Scientist: The target is the phosphohistidine phosphatase SixA from Aquisalimonas: MQRVLLMRHGIAEDAGPGQRDSERALTDPGRRRVEAVATDLAATVGPVDRMVSSDYLRAIQTADILARHLQPGQREISTGLVPHGDPASVYDWLGALPDAPVTVLVGHEPQMNLLLGVGLTGTPWGPARFGKASVAMLAFQGGISAGRGQLELFLRAGLGVRSRE

The starting design is a 72-residue minibinder: MVIRARRVGGNLVVEARPDPDAPDDYVVTVFRRNPDNPDDRRVLFIAFLYDAPPEEAEEMVEELYRLARLQR

Predicted structure:
């Protein structure tokens, strides 16, 4: 049994003049929400084996907070975890990794929702809205592969807060 | 605990209840009933909803019901 947690980064600032989108940092409320989610994840899932984040600052900062609570055995950055990254390529990559009980991916919408859809059904679609700092956990018997995931946990922030915080 | 929202289809049930310790939070349970033994419920998955009005809990119940139908 392997589990994959699909997490959208927390609430980030709007880009300032001349600032690239990838440089947007978490807001203080965004950090507090990620702390709350990380606390609940630690209580329900416990420590994790592997954590991979996007190279966008807001995803790295989200992963930094998670790591304090979840104590990942390994931590990496992936350029494939980007808002419009190919979800099939992510599953190809995950399926090629050595088995680990719990892997966490920290990324962006729409990709996180599409990864959930591909895990559940084998085809890309968005089955559930990921508010910022939301997490879905998929369980796989045997290898991690498209269409073979079972949803076990879903933590979601209220969607009405997502627009500014 | 008071059920805020519920969706039932056959033996599949999705229920949202307020978190007693955090009134704007909800616990949403997705389970199947055993028709032969009503005390025998099988939880498929759990969801938590943070800082949301009750209308979002109602929407999440419908959303998770649709997801649960995809899981055999």
């Amino acid at each position: 049994m392997q589990r994959v947690l699909l997490m959208r980064h927390g609430i980030a600032e709007d880009a300032g003049p001349g600032q690239r989108d990838s440089e947007r940092a978490l807001t203080d409320p965004g950090r507090r929400r990620v702390e709350a989610v990380a606390t609940d994840l630690a209580a329900t899932v416990g420590p994790v084996d592997r954590m991979v984040s996007s190279d966008y600052l807001r995803a790295i900062q989200t992963a930094d907070i998670l790591a304090r609570h979840l104590q990942p055995g390994q931590r990496e950055i992936s350029t494939g975890l980007v808002p419009h990254g190919d979800p099939a390529s992510v599953y190809d990559w995950l399926g090629a990794l050595p088995d680990a009980p719990v892997t966490v991916l920290v990324g962006h919408e729409p990709q996180m929702n599409l990864l959930l859809g591909v895990g559940l059904t084998g085809t890309p679609w968005g089955p559930a809205r990921f508010g910022k700092a939301s997490v879905a956990m998929l369980a796989f018997q045997g290898g991690i592969s498209a269409g073979r995931g079972q949803l076990e946990l879903f933590l979601r922030a209220g969607l009405g807060v997502r627009s500014r915080e | 605990m008071v059920i805020r929202a519920r969706r039932v289809g056959g033996n599949l049930v999705v229920e949202a209840r307020p978190d007693p310790d955090a009134p704007d939070d909800y616990v949403v349970t997705v389970f199947r009933r055993n028709p032969d033994n009503p005390d025998d419920r099988r939880v498929l998955f759990i969801a938590f909803l943070y800082d949301a009005p009750p209308e979002e809990a109602e929407e999440m119940v419908e959303e998770l019901y649709r997801l649960a139908r995809l899981q055999r």

Where do they meet?

Colleague: The binder's fourth strand pairs, backbone to backbone, with the target's strand around Phe154 and Arg156. Binder Tyr50 and Asp51 reach a target helix carrying Arg33, Val37 and Asp40, while the binder's helix runs from the target's Gly158–Gly160 loop to its Pro127 and Trp125. All structures and outcomes here are computed, not measured.

Scientist: The starting design is the current lead. Can a mutant with Leu49Arg and Ala52Lys out-bind it?

Colleague: No, it is predicted to fall far short. Binder Leu49 rests against target Arg156, and binder Ala52 grazes target Gly158. The mutant has no reliable pose. Added positive charge near that arginine may be unwelcome, but the two replacements can't be separated.

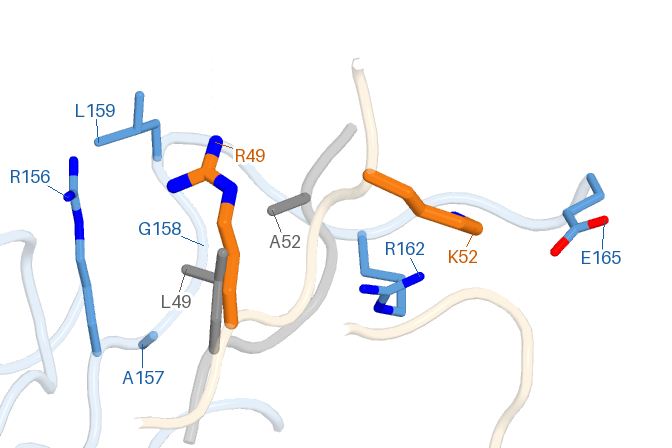
Leu49Arg and Ala52Lys near target Arg156 and Gly158, with old side chains gray, new ones orange and target residues blue. Only one of the repeated predictions is pictured each time, with dashes for its possible hydrogen bonds; a bond that most other predictions lack is treated as absent in the text.

Scientist: Does Leu64Gln, in the binder's helix, tighten predicted binding?

Colleague: No, it comes out much weaker. Leucine and glutamine both only brush target Phe154, but binder Ile46 loses its backbone hydrogen bond to that residue. The harm may be indirect, through the strand pairing.

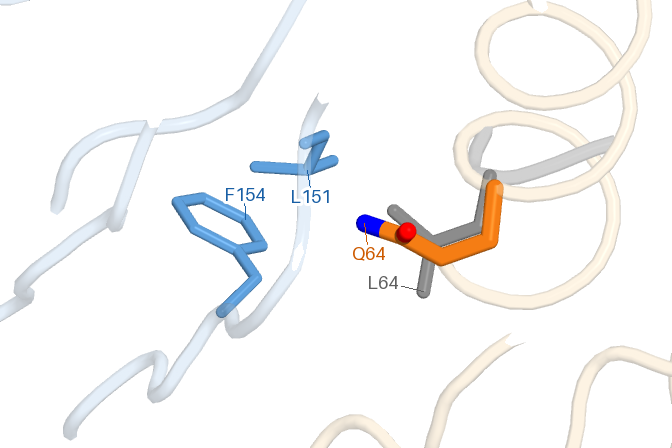
Leu64Gln with target Leu151 and Phe154.

Scientist: Should I expect Phe48Trp with Glu56Gly to leave binding intact, or change it?

Colleague: Expect a large change for the worse. Tryptophan keeps the strand's hydrogen bonds and packs on target Leu153 as well as Leu155. Glycine, however, gives up binder Glu56's hydrogen bonds to the backbone of target Leu159 and Gly160. I suspect that loss, though this mutant doesn't isolate it.

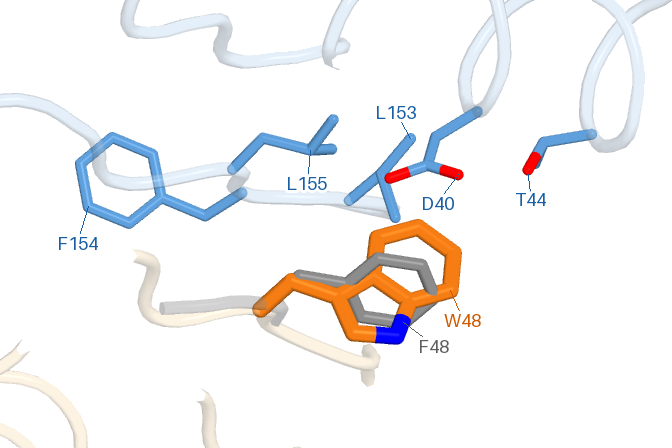
Phe48Trp with target Leu153, Phe154 and Leu155.

Scientist: After Ile46Arg, how well is the binder predicted to bind?

Colleague: Less well than before. Either residue in this strand position makes the backbone hydrogen bond to target Phe154, so the contacts don't explain the drop. Isoleucine's preference for strands may matter.

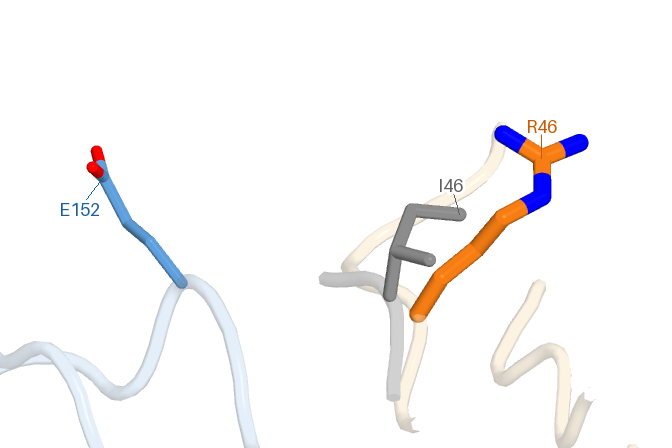
Ile46Arg beside target Glu152.

Scientist: Do Ala47Arg and Leu70Met improve the predicted affinity?

Colleague: No, it drops sharply. In the current lead, binder Ala47 sits against target Phe154 and binder Leu70 against target Trp125. No convincing complex emerges for the mutant. Arginine may be too large for the alanine's place, though methionine could contribute.

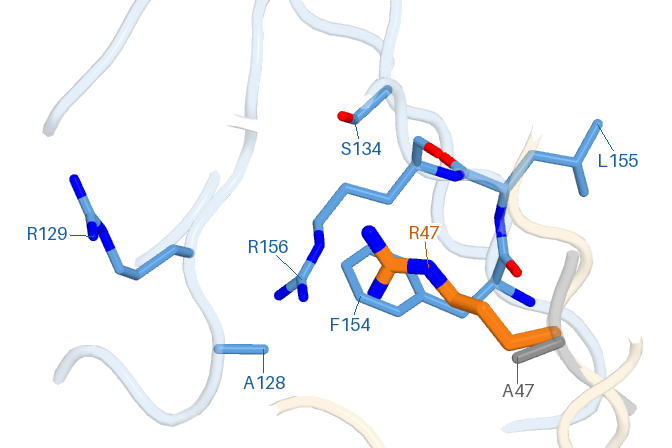
Ala47Arg laid onto the earlier design's pose, near target Arg129, Phe154 and Arg156.

Scientist: Can the Glu56Asn mutant out-bind the current lead?

Colleague: No, the prediction puts it far behind. Glutamate, on the binder's helix, lies against the target's Gly158–Gly160 loop and hydrogen-bonds to its backbone, while asparagine makes no lasting contact. The loop probably needs glutamate's reach and charge.

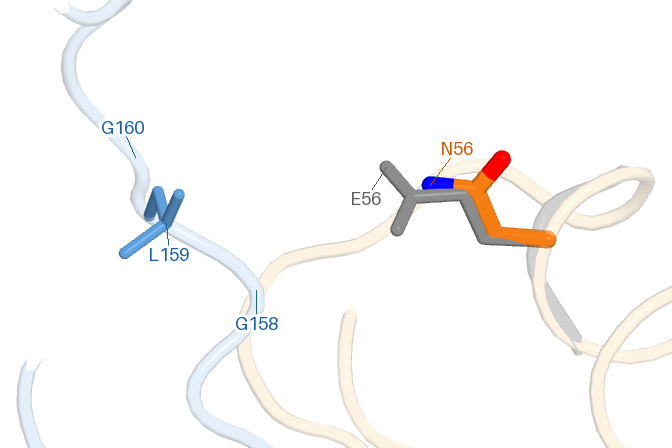
Glu56Asn with target Gly158, Leu159 and Gly160.

Scientist: Is the Gln71Ile mutant modelled to bind more tightly?

Colleague: No, binding is essentially unchanged. Near the binder's end, glutamine packs on target Gln150 and Leu151 and hydrogen-bonds to the latter's backbone. Isoleucine leans on target Leu120 instead, apparently an even trade of polar contact for hydrophobic contact.

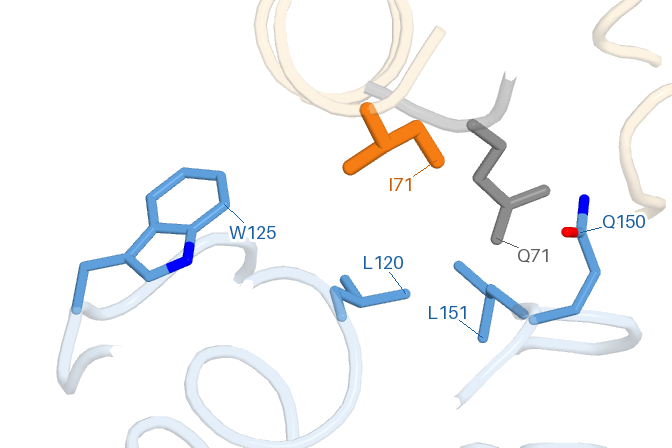
Gln71Ile with target Leu120, Gln150 and Leu151.

Scientist: Would Glu56Lys with Leu67Ser preserve predicted binding, or change it?

Colleague: Change it, greatly for the worse. One reverses the charge facing the target's Gly158–Gly160 loop, and the other removes the leucine lying on target Pro127. The binder's placement becomes uncertain, and either could be responsible.

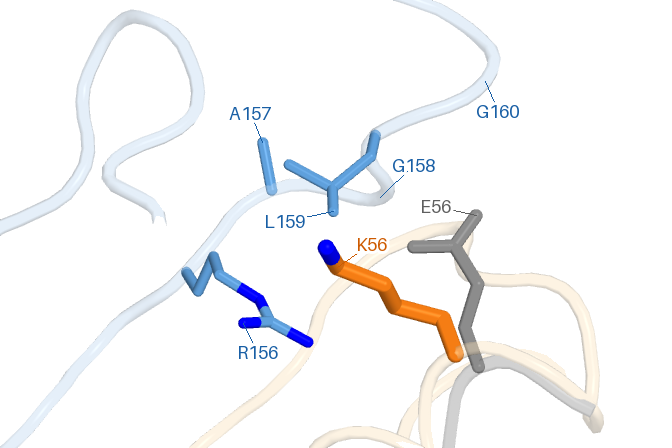
Glu56Lys laid onto the earlier design's pose, near target Arg156, Leu159 and Gly160.

Scientist: How does the binder fare after Glu63Val and Gln71Leu?

Colleague: It probably binds far less well, with no trustworthy pose predicted. Binder Glu63 forms a salt bridge with target Arg156 and a hydrogen bond to the backbone of target Arg129, and valine's side chain can make neither. Since binder position 71 tolerates isoleucine, I suspect the valine more.

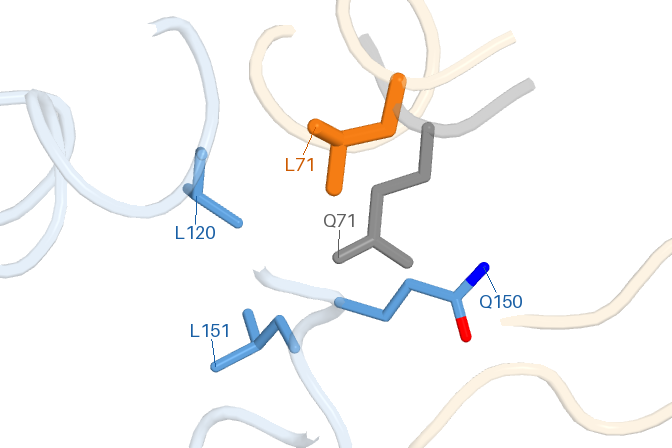
Gln71Leu with target Leu120, Gln150 and Leu151.

Scientist: Does Phe48Tyr raise the computed affinity?

Colleague: No, it holds steady. Tyrosine keeps the backbone bonds to target Phe154 and Arg156 and the packing on target Leu155, and adds target Leu153. The hydroxyl seems to be accommodated without benefit, and the starting design remains the current lead.

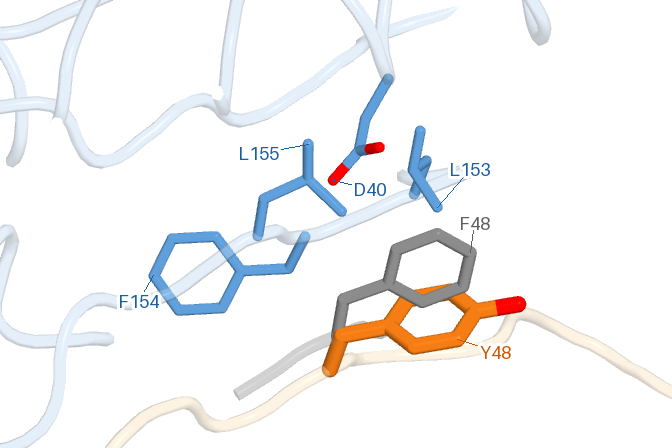
Phe48Tyr with target Asp40, Leu153 and Leu155.

Scientist: Can Glu56Lys alone out-bind it?

Colleague: No, it falls far short in the prediction, again without a dependable pose. So this replacement is damaging even with binder Leu67 intact. Lysine cannot accept hydrogen bonds from the target's loop backbone, and it brings positive charge near target Arg156.

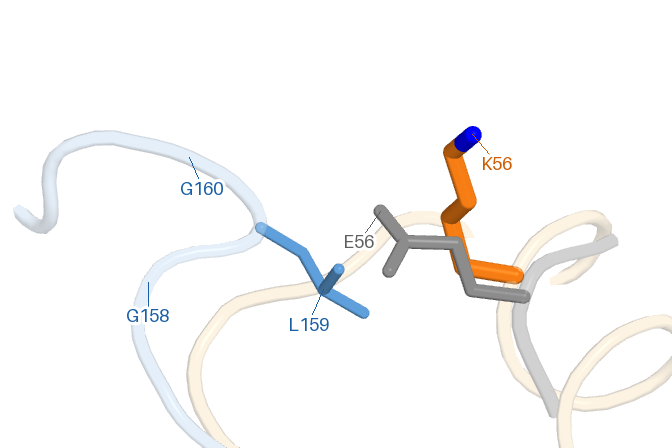
Glu56Lys with target Gly158, Leu159 and Gly160.

Scientist: Does Ala47Met give tighter predicted binding?

Colleague: No, much weaker. Methionine touches target Arg156 as well as Phe154, but binder Met60 loses its contact with Phe154, and the arginine's salt bridge shifts from binder Glu63 to Glu56. The larger side chain seems to crowd its neighbours.

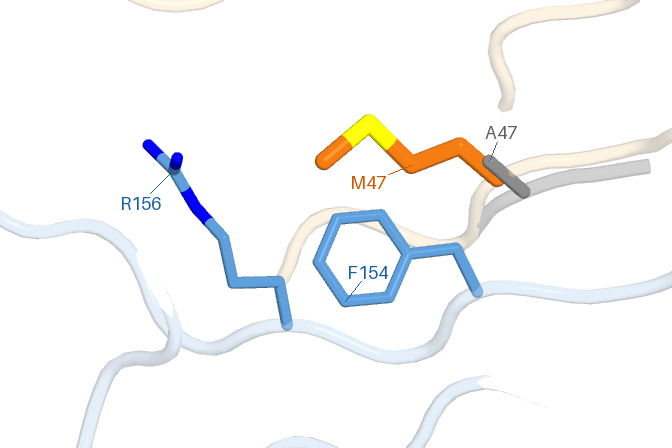
Ala47Met with target Phe154 and Arg156.

Scientist: Should I expect binding to stay the same with Ala47Ile and Asp51His?

Colleague: No, expect it to worsen greatly, with no well-defined complex. Isoleucine adds bulk against target Phe154, and histidine replaces the aspartate that forms a salt bridge with target Arg33. Both are plausible causes.

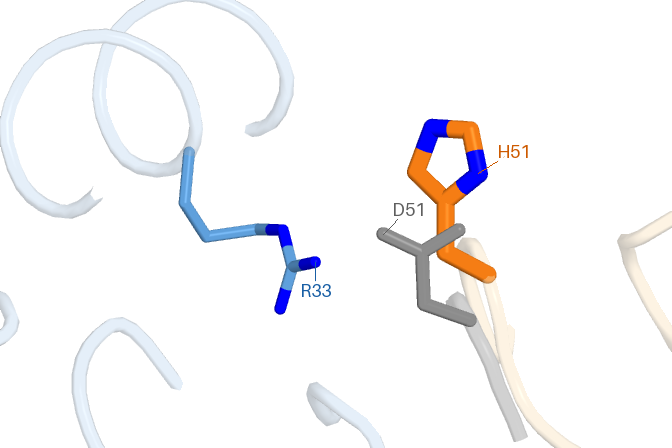
Asp51His laid onto the earlier design's pose, beside target Arg33.

Scientist: After Met60Phe, how well is it predicted to bind?

Colleague: Better than before. Like methionine, phenylalanine packs from the binder's helix onto target Phe154 and Arg156, but a rigid, flat ring may fit them more snugly. Binder Glu56 also gains a salt bridge to that arginine, and binder Leu64 settles against target Phe154. This mutant becomes the current lead.

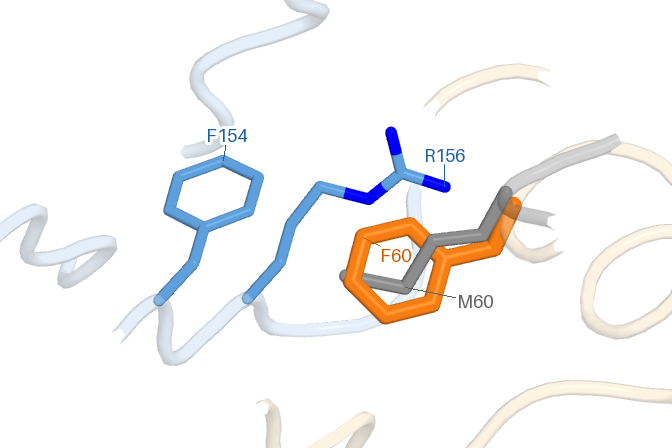
Met60Phe with target Phe154 and Arg156.

Scientist: Does adding Phe48Lys and Pro54Leu improve the predicted affinity?

Colleague: Yes, it improves, and both are carried forward. In the Met60Phe design, binder Phe48 packs against target Asp40, Thr44, Leu153 and Leu155. Lysine trades that for a salt bridge with Asp40 and keeps the backbone bonds. Neither residue at binder position 54 makes steady contact, so the charge pair is the likelier cause, though it isn't tested alone.

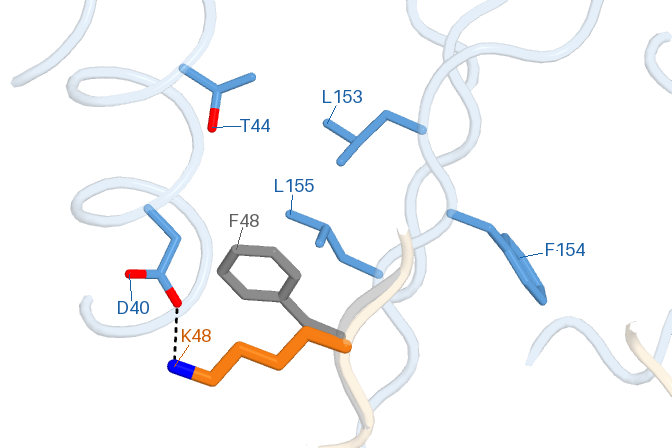
Phe48Lys with target Asp40, Thr44, Leu153 and Leu155.

Scientist: Can a mutant adding Thr29Glu and Leu64Gln out-bind this current lead?

Colleague: Yes, it is predicted to, and it takes over as the current lead. Binder position 29, on the third strand, has no steady target contact either way, and Gln64 touches target Phe154 less than leucine does. Binder Leu67 gains target Ala128, but other contacts vanish, so the gain is unexplained. Leu64Gln alone harms the starting design, so its effect may depend on the accompanying replacements.

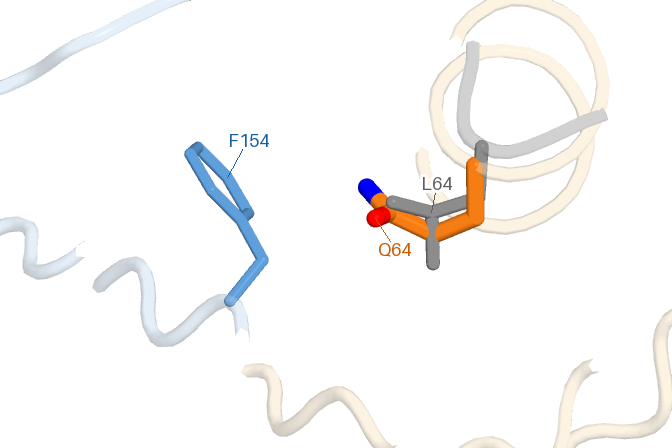
Leu64Gln beside target Phe154.

Scientist: Do Ala47Met and Lys48Arg tighten predicted binding?

Colleague: No, they weaken it greatly. Methionine still meets target Phe154, but binder Ile46 loses its backbone bonds to target Glu152 and Phe154, as though the strands were wedged apart. Arginine, despite its charge, doesn't keep the salt bridge to target Asp40.

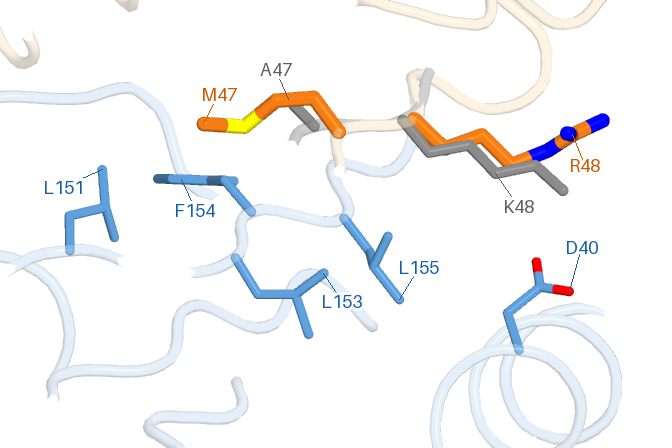
Lys48Arg and Ala47Met with target Asp40, Leu153 and Phe154.

Scientist: Would Ala47Ser with Leu49Lys leave predicted binding intact?

Colleague: No, it changes for the worse. Serine keeps the contact with target Phe154, but lysine puts a positive charge beside target Arg156, where leucine packs in the current lead. Binder Glu56 loses its salt bridge to that arginine, and binder Tyr50 its backbone bond to target Gly158. Repulsion is a reasonable guess, though serine may share the blame.

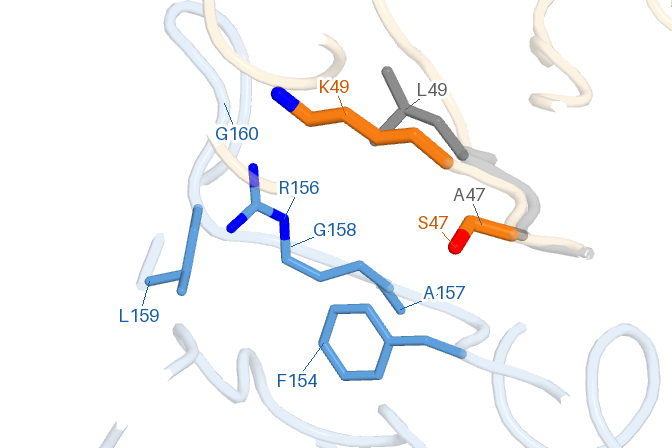
Leu49Lys and Ala47Ser with target Phe154, Arg156 and Gly158.

Scientist: And how well does it bind after Lys48Glu and Glu63Lys?

Colleague: Probably far less well, as no credible pose is predicted. Binder Lys48 pairs with target Asp40, and binder Glu63 with target Arg129 and Arg156. Both reversals would turn attraction into repulsion.

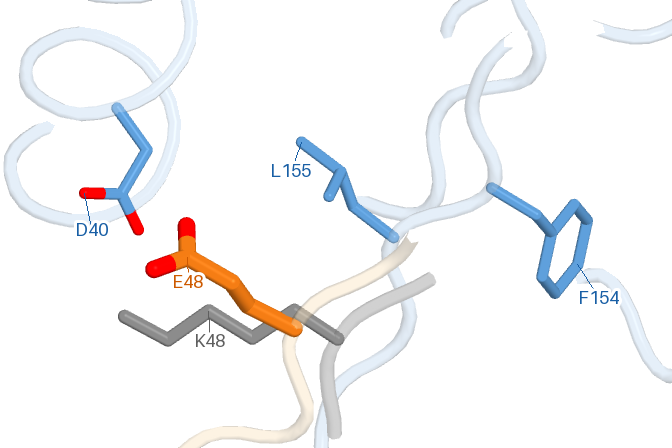
Lys48Glu laid onto the earlier design's pose, near target Asp40 and Leu155.

Scientist: Which design is best overall?

Colleague: The one carrying Thr29Glu, Phe48Lys, Pro54Leu, Met60Phe and Leu64Gln. It has a confidently modelled interface and is predicted to bind far better than the start: MVIRARRVGGNLVVEARPDPDAPDDYVVEVFRRNPDNPDDRRVLFIAKLYDAPLEEAEEFVEEQYRLARLQR

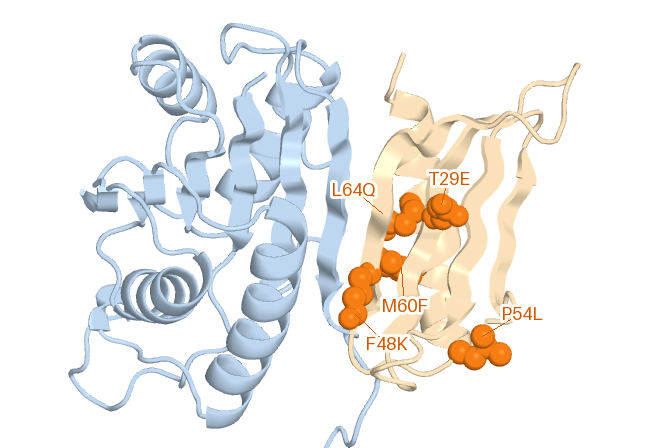
The whole final complex, with the target pale blue, the binder pale orange and the side chains that differ from the start as orange spheres.

Scientist: So what does this target want from a binder?

Colleague: The predictions favor a strand whose backbone, at binder positions 46, 48 and 50, pairs with the target from Glu152 to Gly158. Along that strand they favor isoleucine at 46, a small alanine at 47 and an uncharged leucine at 49. Aromatic residues are accommodated at 48, but the best design has lysine there, facing target Asp40. It also keeps binder Tyr50 against the target's helix and binder Asp51 paired with target Arg33, though neither is tested alone.

On the binder's helix, they favor phenylalanine at 60 against target Phe154 and Arg156, with glutamates at 56 and 63 to meet the target's arginines and loop backbone. Binder Leu67 and Leu70 cover the patch around target Pro127 and Trp125, while binder position 71 accepts glutamine or isoleucine. The predictions argue against bulk at binder position 47, shortening or reversing the charge of binder Glu56, and placing positive charge near target Arg156.